An antibody Fv against ribosome-binding factor A

The starting design was an antibody Fv lying across the strands and a flanking helix of ribosome-binding factor A from Lentisphaerota. All structures and binding outcomes here were computed, not measured.

Target: MKNYSRLDRINELLRREIADLLERMDFHLDNCLVTVSEVVASPDLRHAKVYISILGGKQMSQKEKVLHFMETHRHHLQTKIAKDIIMKYTPVLEFVIDDSIEKGDRVLSIISEMEKEQK

Starting design, numbered sequentially along each chain: VH: EVQLVESGGGLVQPGGSLRLSCAASGFTNSYYDDNWVRQAPGKGLEWVSWIMGSNGDTYYADSVKGRFTISRDNAKNSLSLQMNSLRDEDTAVYYCARKDVLQVRHNSFVWGQGTTVTVSS VL: DIQMTQSPSSVSASVGDRVTITCRASQGLYYGLAWYQQKPGKAPKFLIYAIDNLGSGVPSRFSGSGSGTDFTLTISSLQPEDFATYYCLQAPYPPLTFGGGTKVEIK

Predicted structure:
Amino acid sequence: MKNYSRLDRINELLRREIADLLERMDFHLDNCLVTVSEVVASPDLRHAKVYISILGGKQMSQKEKVLHFMETHRHHLQTKIAKDIIMKYTPVLEFVIDDSIEKGDRVLSIISEMEKEQK
Amino acid sequence: EVQLVESGGGLVQPGGSLRLSCAASGFTNSYYDDNWVRQAPGKGLEWVSWIMGSNGDTYYADSVKGRFTISRDNAKNSLSLQMNSLRDEDTAVYYCARKDVLQVRHNSFVWGQGTTVTVSS
Amino acid sequence: DIQMTQSPSSVSASVGDRVTITCRASQGLYYGLAWYQQKPGKAPKFLIYAIDNLGSGVPSRFSGSGSGTDFTLTISSLQPEDFATYYCLQAPYPPLTFGGGTKVEIK
């Protein structure tokens, strides 16, 4: 569990940092909640896949708007990550839209995460 | 209805060059992760190259770095692999594979039928 | 790079048998594990995406399961058309990596 535990911590730090940066950015999409659901970094920390969820808005045009916004600000996000998190490398971010089918446990996981953030 | 068709395979001598093409049809979205994957005779599948859907950054397996170049022409709906300094070990069936990054968990890679590259003296 | 260790490398089985194939990843996977079937001279045929979702037209005798580093493909009752080589594929982070394959042969 040694390497997995360290990378899991880094993934969560990246997820929180990107989510916080997104919240401070002035991006709005009507009737939608845009969240960072997961970050999966490579073991060498040179790349990271950032899973973006859009709650309430599933149209292709909304997904394209979100992806375009994220890509337009990718270098800004990477610069802020480099300043805020002490890591050997700042990963190059790949943004993808997380459109997983919502099972009961997935919905409950999202609700549970929101409740933890309110504590 | 979505389809990928590879072309450009053939017989080539060691040290030679070959350009593979992958024609895409039926795809309606704007962002794809596109890959080349190869399979040597009697062997398993080996990833060769990737072009990132969101920004076009490219990645290569160590065995092909410096020799192969992946490219994509969105206007023509085509993916290419330029292969230089070919070696006997590059002999394989080459597949292109595509996945939509706007529906990343909804689907799997779409695969082409493959094109055969033979590097032989 | 993520290494995929697939076992067994081959299995001899009879029609009607339950067949289980496993993949172990060198680190945790979060949604990117897929299973493919390949017959000689053919392109890989996708079976299962996102660990446990059956592809369109894939018979219900195929199922996937697992989490973290350990994943399983199960064929509940082997049919004659299921004799093939099976591969796992991880894709949550580049490069894409495949298991070494499991050849399912008639006994």
């Amino acid at each position: 569990m040694k390497n997995y535990s360290r990378l899991d911590r880094i993934n969560e730090l990246l997820r929180r940092e990107i989510a916080d940066l997104l919240e401070r950015m002035d991006f709005h999409l009507d009737n939608c909640l845009v969240t960072v659901s997961e970050v999966v970094a490579s073991p060498d920390l040179r790349h990271a896949k950032v899973y973006i969820s859009i709650l309430g808005g599933k149209q292709m045009s909304q997904k394209e708007k979100v992806l375009h916004f994220m890509e337009t600000h990718r270098h800004h996000l990477q610069t802020k990550i480099a300043k805020d998190i002490i890591m050997k490398y700042t990963p190059v971010l790949e943004f993808v839209i997380d459109d997983s089918i919502e099972k009961g446990d997935r919905v409950l996981s999202i609700i549970s995460e929101m409740e933890k953030e309110q504590k | 209805e979505v389809q990928l068709v590879e072309s450009g395979g053939g017989l080539v001598q060691p040290g030679g060059s070959l350009r593979l093409s992958c024609a895409a049809s039926g795809f309606t979205n704007s962002y794809y992760d596109d890959n080349w994957v190869r399979q040597a005779p009697g062997k398993g599948l080996e990833w060769v190259s990737w072009i990132m859907g969101s920004n076009g950054d490219t990645y290569y397996a160590d065995s092909v770095k410096g020799r192969f170049t992946i490219s994509r022409d969105n206007a023509k709906n085509s993916l290419s692999l330029q292969m230089n300094s070919l070696r006997d070990e590059d002999t394989a069936v080459y597949y292109c594979a595509r996945k939509d990054v706007l529906q990343v968990r909804h689907n799997s890679f779409v695969w082409g039928q493959g094109t055969t590259v033979t590097v032989s003296s | 790079d993520i290494q995929m260790t697939q076992s067994p490398s081959s299995v001899s089985a009879s029609v009607g048998d339950r067949v289980t194939i496993t993949c172990r990843a060198s680190q945790g996977l979060y949604y990117g594990l897929a299973w493919y079937q390949q017959k000689p001279g053919k392109a890989p045929k996708f079976l299962i995406y996102a660990i446990d979702n059956l592809g369109s037209g894939v018979p219900s005798r195929f199922s996937g399961s697992g989490s973290g580093t350990d994943f399983t493909l199960t064929i509940s009752s082997l049919q004659p058309e299921d004799f093939a080589t099976y591969y796992c594929l991880q894709a949550p982070y580049p490069p894409l990596t495949f298991g070494g394959g499991t050849k399912v042969e008639i006994k």

Heavy-chain CDR-H3 ran alongside target Ile97, pairing backbones with it through Val101 and Val104, while the loop's Arg105 reached an acidic patch. CDR-H1 and CDR-H2 met the helix carrying target Leu67 and Glu71, and the strand around target Glu94. The light chain rested against target Glu38, Val40 and Pro43.

1. In silico, heavy-chain Leu102→Tyr lowered affinity relative to the parent sequence. The leucine had nestled among target Met60, Lys63, Glu64 and Leu67, its backbone hydrogen-bonded to Lys63. The mutant could not be placed reliably; perhaps the ring was too bulky for that niche.

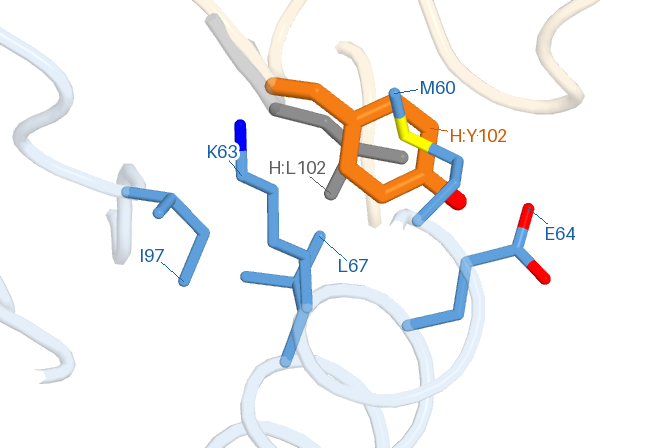
Heavy-chain Leu102→Tyr on the parent pose, with the old side chain gray, the new one orange, and target Met60, Lys63, Glu64 and Leu67 blue. Only one of the repeated predictions is pictured each time, with dashes for its possible hydrogen bonds; the discussion ignores those that don't recur across predictions.

2. Heavy-chain Asp33→Ser/light-chain Tyr30→Arg gave a looser predicted binder than the parent sequence. The aspartate had sat near the like-charged target Glu94, while the tyrosine hydrogen-bonded to target Asp8 and leaned on Glu38 and Val40. No dependable pose emerged, and this mutant alone could not apportion the loss.

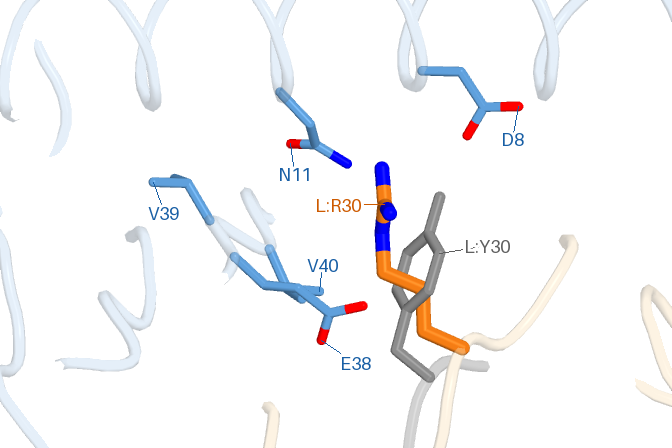
Light-chain Tyr30→Arg on the parent pose, with target Asp8, Glu38 and Val40.

3. For heavy-chain Asn55→Asp, binding was expected to be weaker. The amide had hydrogen-bonded to target Glu71. The mutant's placement was uncertain, but a carboxylate would probably lose that bond and repel the glutamate.

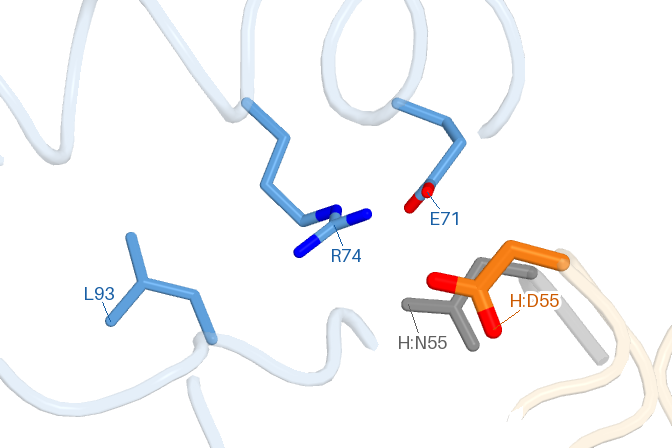
Heavy-chain Asn55→Asp on the parent pose, with target Glu71, Arg74 and Leu93.

4. Computed affinity declined with heavy-chain Arg105→Asn. Arginine had formed salt bridges with target Glu38 and Asp98. A short, neutral amide presumably could not replace them, though there was no trustworthy pose to inspect.

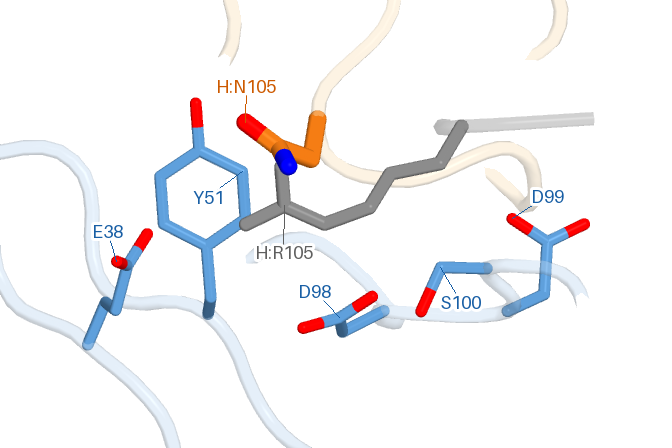
Heavy-chain Arg105→Asn on the parent pose, with target Glu38 and Asp98.

5. Next came heavy-chain Gln103→Gly, modelled as a looser binder. Glutamine had rested on target Met60, and the mutant's position was unresolved. Glycine removed that side chain and may also have made the loop too flexible for its backbone pairing.

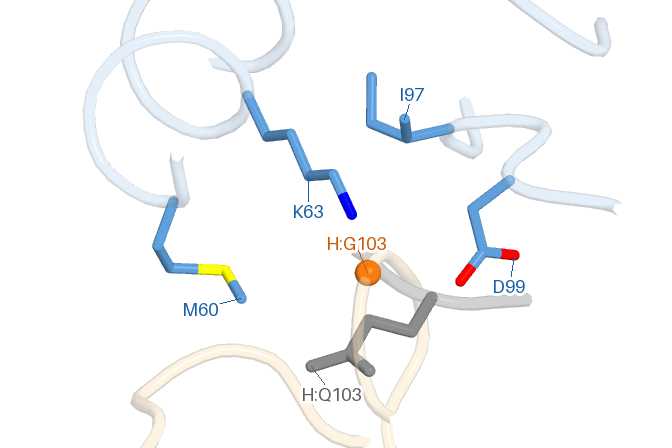
Heavy-chain Gln103→Gly on the parent pose, with target Met60, Ile97 and Asp99.

6. With heavy-chain Asp33→Gly, the expectation was weaker binding. Removing an acid beside target Glu94 should have eased repulsion, so the contacts did not explain this, and no clear pose was found. Since the serine-bearing mutant also lost ground, the aspartate may have supported the antibody's own loops.

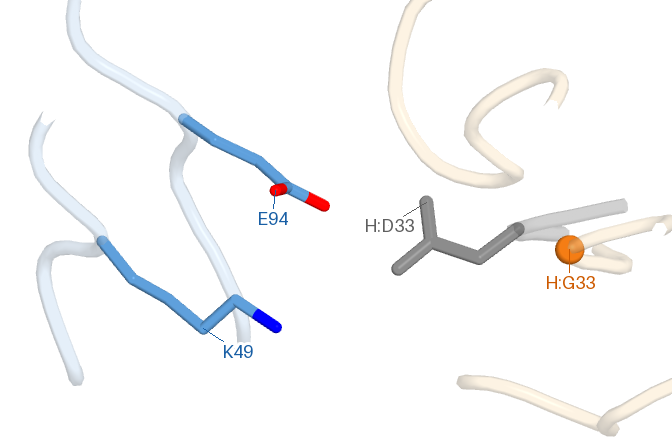
Heavy-chain Asp33→Gly on the parent pose, with target Lys49 and Glu94.

7. Predicted affinity fell for heavy-chain Met52→Ile/Ser54→Glu. Methionine had lain against target Glu94, and serine had hydrogen-bonded to target Glu71. An acid facing Glu71 was a plausible liability, but with paired mutations and an unsettled pose, the branched isoleucine could not be ruled out.

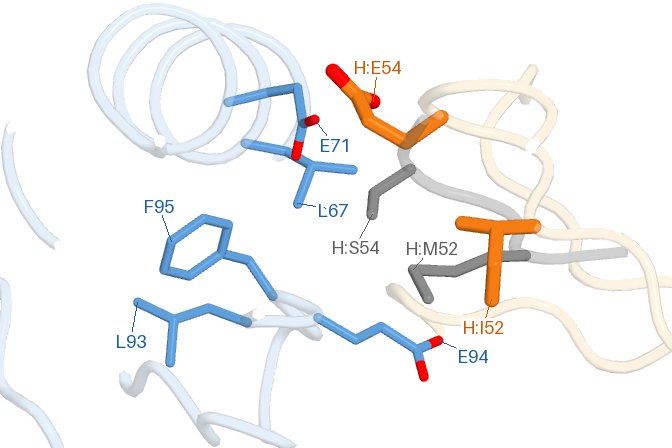
Heavy-chain Met52→Ile/Ser54→Glu on the parent pose, with target Glu71 and Glu94.

8. Light-chain Tyr30→Arg alone produced a tighter predicted binder, which became the parent sequence. Arginine traded the tyrosine's contacts with target Asp8 and Val40 for a salt bridge to Glu38, suggesting that complementary charge suited this spot. Elsewhere, heavy-chain Met52, Gly53 and Ser54 gained contacts with target His47, Glu94 and Phe95 respectively, while hydrogen bonds to target Glu64 and Glu71 and packing against Pro43 lapsed. In hindsight, heavy-chain Asp33→Ser probably accounted for the second mutant's loss.

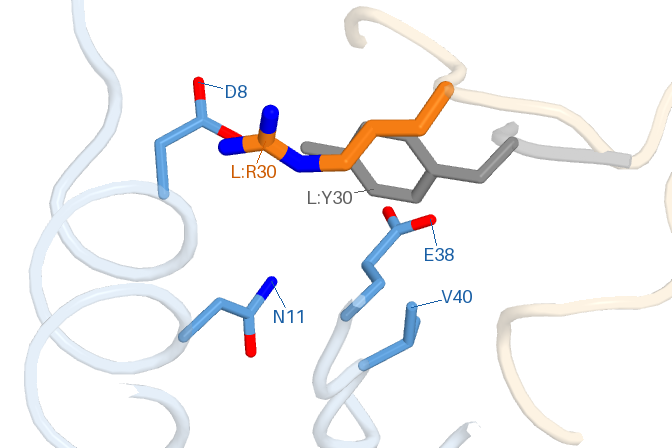
Light-chain Tyr30→Arg with target Asp8, Glu38 and Val40.

9. For heavy-chain Gly53→Trp, binding was expected to be stronger, and the mutation was kept. Glycine had offered only a backbone hydrogen bond to target Glu94. Tryptophan lay against target Leu67 and Glu94 and hydrogen-bonded to the Phe95 backbone. Filling that space apparently outweighed heavy-chain Ser54 losing its bond to target Phe95, and heavy-chain Asn55 losing target Arg74 and Leu93.

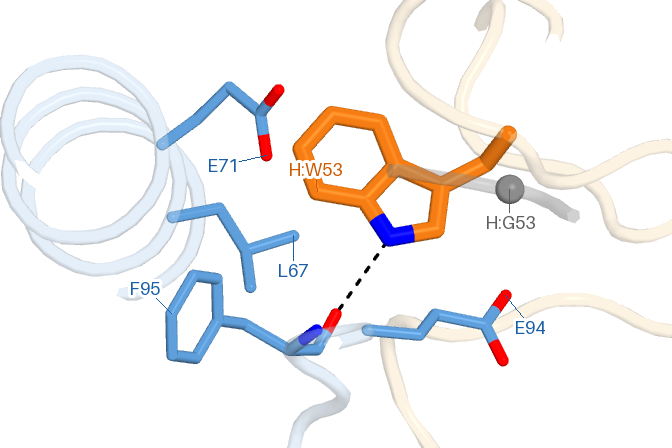
Heavy-chain Gly53→Trp with target Leu67, Glu94 and Phe95.

10. In silico, heavy-chain Tyr31→Asn/Arg105→Tyr dropped affinity far below that of the parent sequence. The original tyrosine had covered target Glu64 and Leu67, and the arginine had bridged target Glu38 and Asp98. No convincing pose remained; lost aromatic packing, lost charge or both could have been responsible.

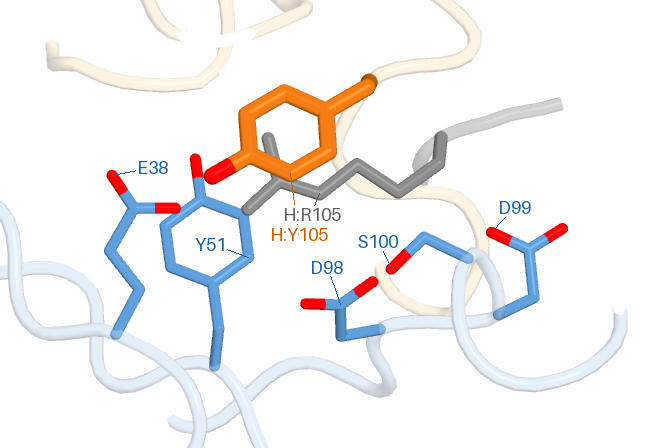
Heavy-chain Arg105→Tyr on the parent pose, with target Glu38, Tyr51 and Asp98.

11. Heavy-chain Trp53→Asn/Val101→Leu was modelled as a much looser binder. Asparagine only grazed target Glu94, giving up the tryptophan's hold on Leu67 and Phe95. Leucine kept the valine's contacts with target Val96 and Ile97 and added Glu94. That pointed toward the missing indole, although neighboring CDR-H3 contacts also shifted and neither mutation was tested alone.

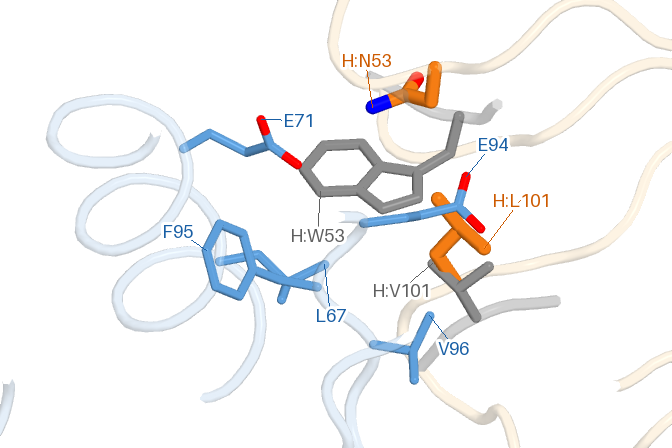
Heavy-chain Trp53→Asn/Val101→Leu with target Leu67, Glu94, Phe95 and Val96.

12. For heavy-chain Met52→Asp, far weaker binding was predicted. Methionine had fitted against target His47, Val92 and Glu94, whereas the mutant found no reliable placement. A short polar side chain probably sacrificed that packing, with repulsion from Glu94 a possible extra cost.

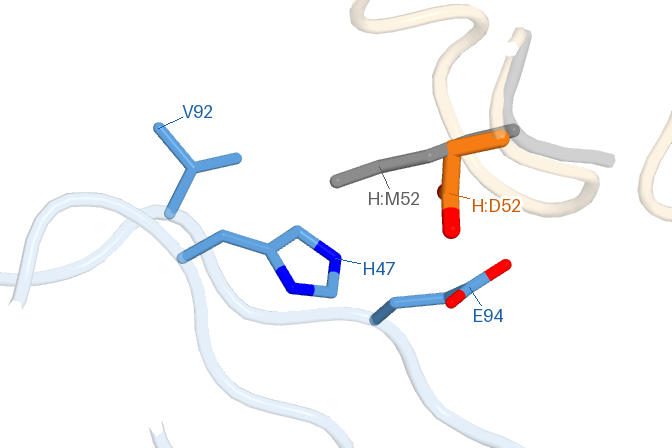
Heavy-chain Met52→Asp on the parent pose, with target His47, Val92 and Glu94.

13. Computed affinity improved with heavy-chain Asn29→Ser/Tyr31→Phe, and both mutations entered the parent sequence. Position 29 stayed peripheral, brushing target Glu64 instead of Met60. Phenylalanine retained the packing against target Glu64 and Leu67 and extended it to His68. Heavy-chain Trp50 also picked up target Glu94, and the light-chain Arg30 salt bridge to target Glu38 showed again. A snugger ring fit was plausible, but the two mutations' contributions could not be separated.

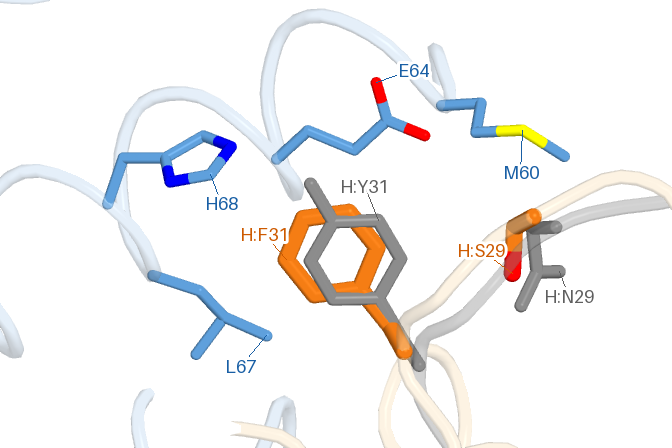
Heavy-chain Asn29→Ser/Tyr31→Phe with target Met60, Glu64, Leu67 and His68.

14. Heavy-chain Thr58→Gln was modelled as binding about as tightly as the parent sequence, and was not carried forward. Threonine had only skimmed target His47 and glutamine made no lasting contact, as befitted a position at the rim.

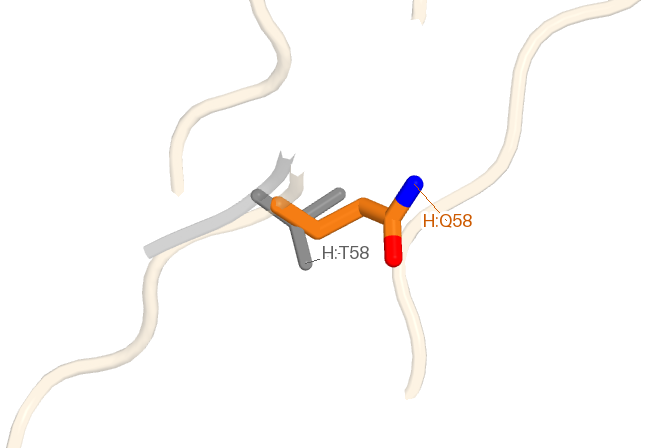
Heavy-chain Thr58→Gln, with no target residue near enough to draw.

15. For heavy-chain Met52→Asn, binding was expected to be much weaker. Methionine had pressed against target Glu94, and the mutant's pose was indeterminate. Because a neutral amide fared badly, as aspartate had, the likelier common cause was losing methionine's long, nonpolar side chain.

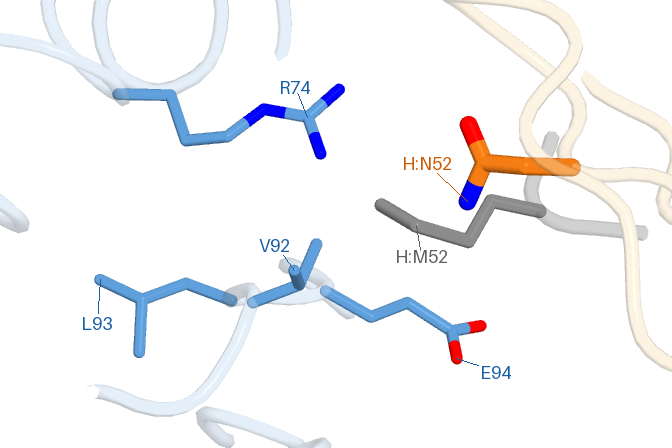
Heavy-chain Met52→Asn with target Val92, Leu93 and Glu94.

16. In silico, heavy-chain Val101→Met/light-chain Pro94→Tyr reduced affinity. Methionine preserved the contacts with target Val96 and Ile97. Tyrosine touched target His47 in place of the proline's Val40, Ser42 and Lys49, and heavy-chain Asp57 lost target Val92. Losing the proline's compact fit seemed the likelier cause, though it was not isolated.

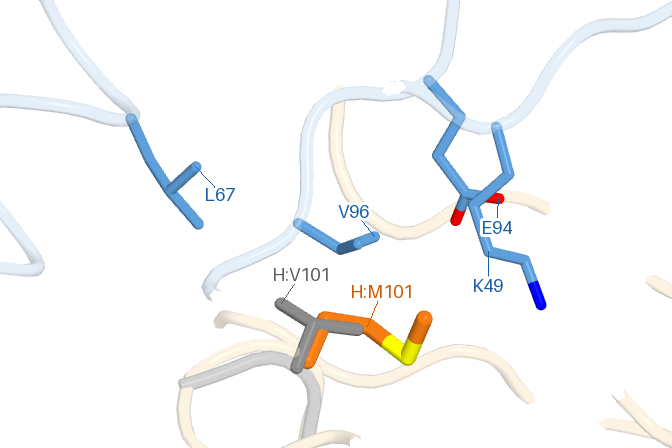
Heavy-chain Val101→Met with target Glu94 and Val96.

The best design was mutant 13, carrying heavy-chain Asn29→Ser/Tyr31→Phe/Gly53→Trp and light-chain Tyr30→Arg. Its predicted binding was far better than the starting design's, with moderate confidence in the modelled interface.

Final design: VH: EVQLVESGGGLVQPGGSLRLSCAASGFTSSFYDDNWVRQAPGKGLEWVSWIMWSNGDTYYADSVKGRFTISRDNAKNSLSLQMNSLRDEDTAVYYCARKDVLQVRHNSFVWGQGTTVTVSS VL: DIQMTQSPSSVSASVGDRVTITCRASQGLRYGLAWYQQKPGKAPKFLIYAIDNLGSGVPSRFSGSGSGTDFTLTISSLQPEDFATYYCLQAPYPPLTFGGGTKVEIK

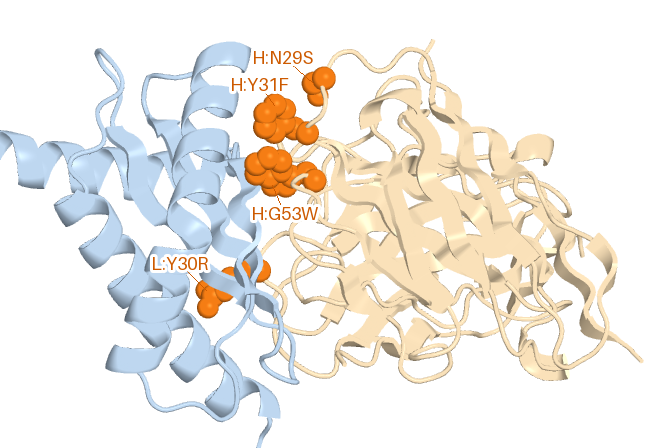
The whole final complex, with the target pale blue, the binder pale orange and side chains that differ from the start as orange spheres.

Overall, the predictions favored positive charge facing target Glu38 and Asp98: heavy-chain Arg105 reached both, and light-chain Arg30 joined it at Glu38. Along the target helix around Leu67 they favored hydrophobic packing, from an aromatic ring at heavy-chain 31, tryptophan at 53 and leucine at 102, with heavy-chain Met52 against target Glu94. The preferred design also kept the backbone pairing of heavy-chain Val101 and Val104 with target Ile97, and the compact light-chain Pro94.

On the heavy chain, the predictions argued against short polar residues at 52, acids at 55 and possibly 54 facing target Glu71, tyrosine at 102, glycine at 103 and neutral replacements at 105. They also favored leaving heavy-chain Asp33 alone, however awkward its charge looked.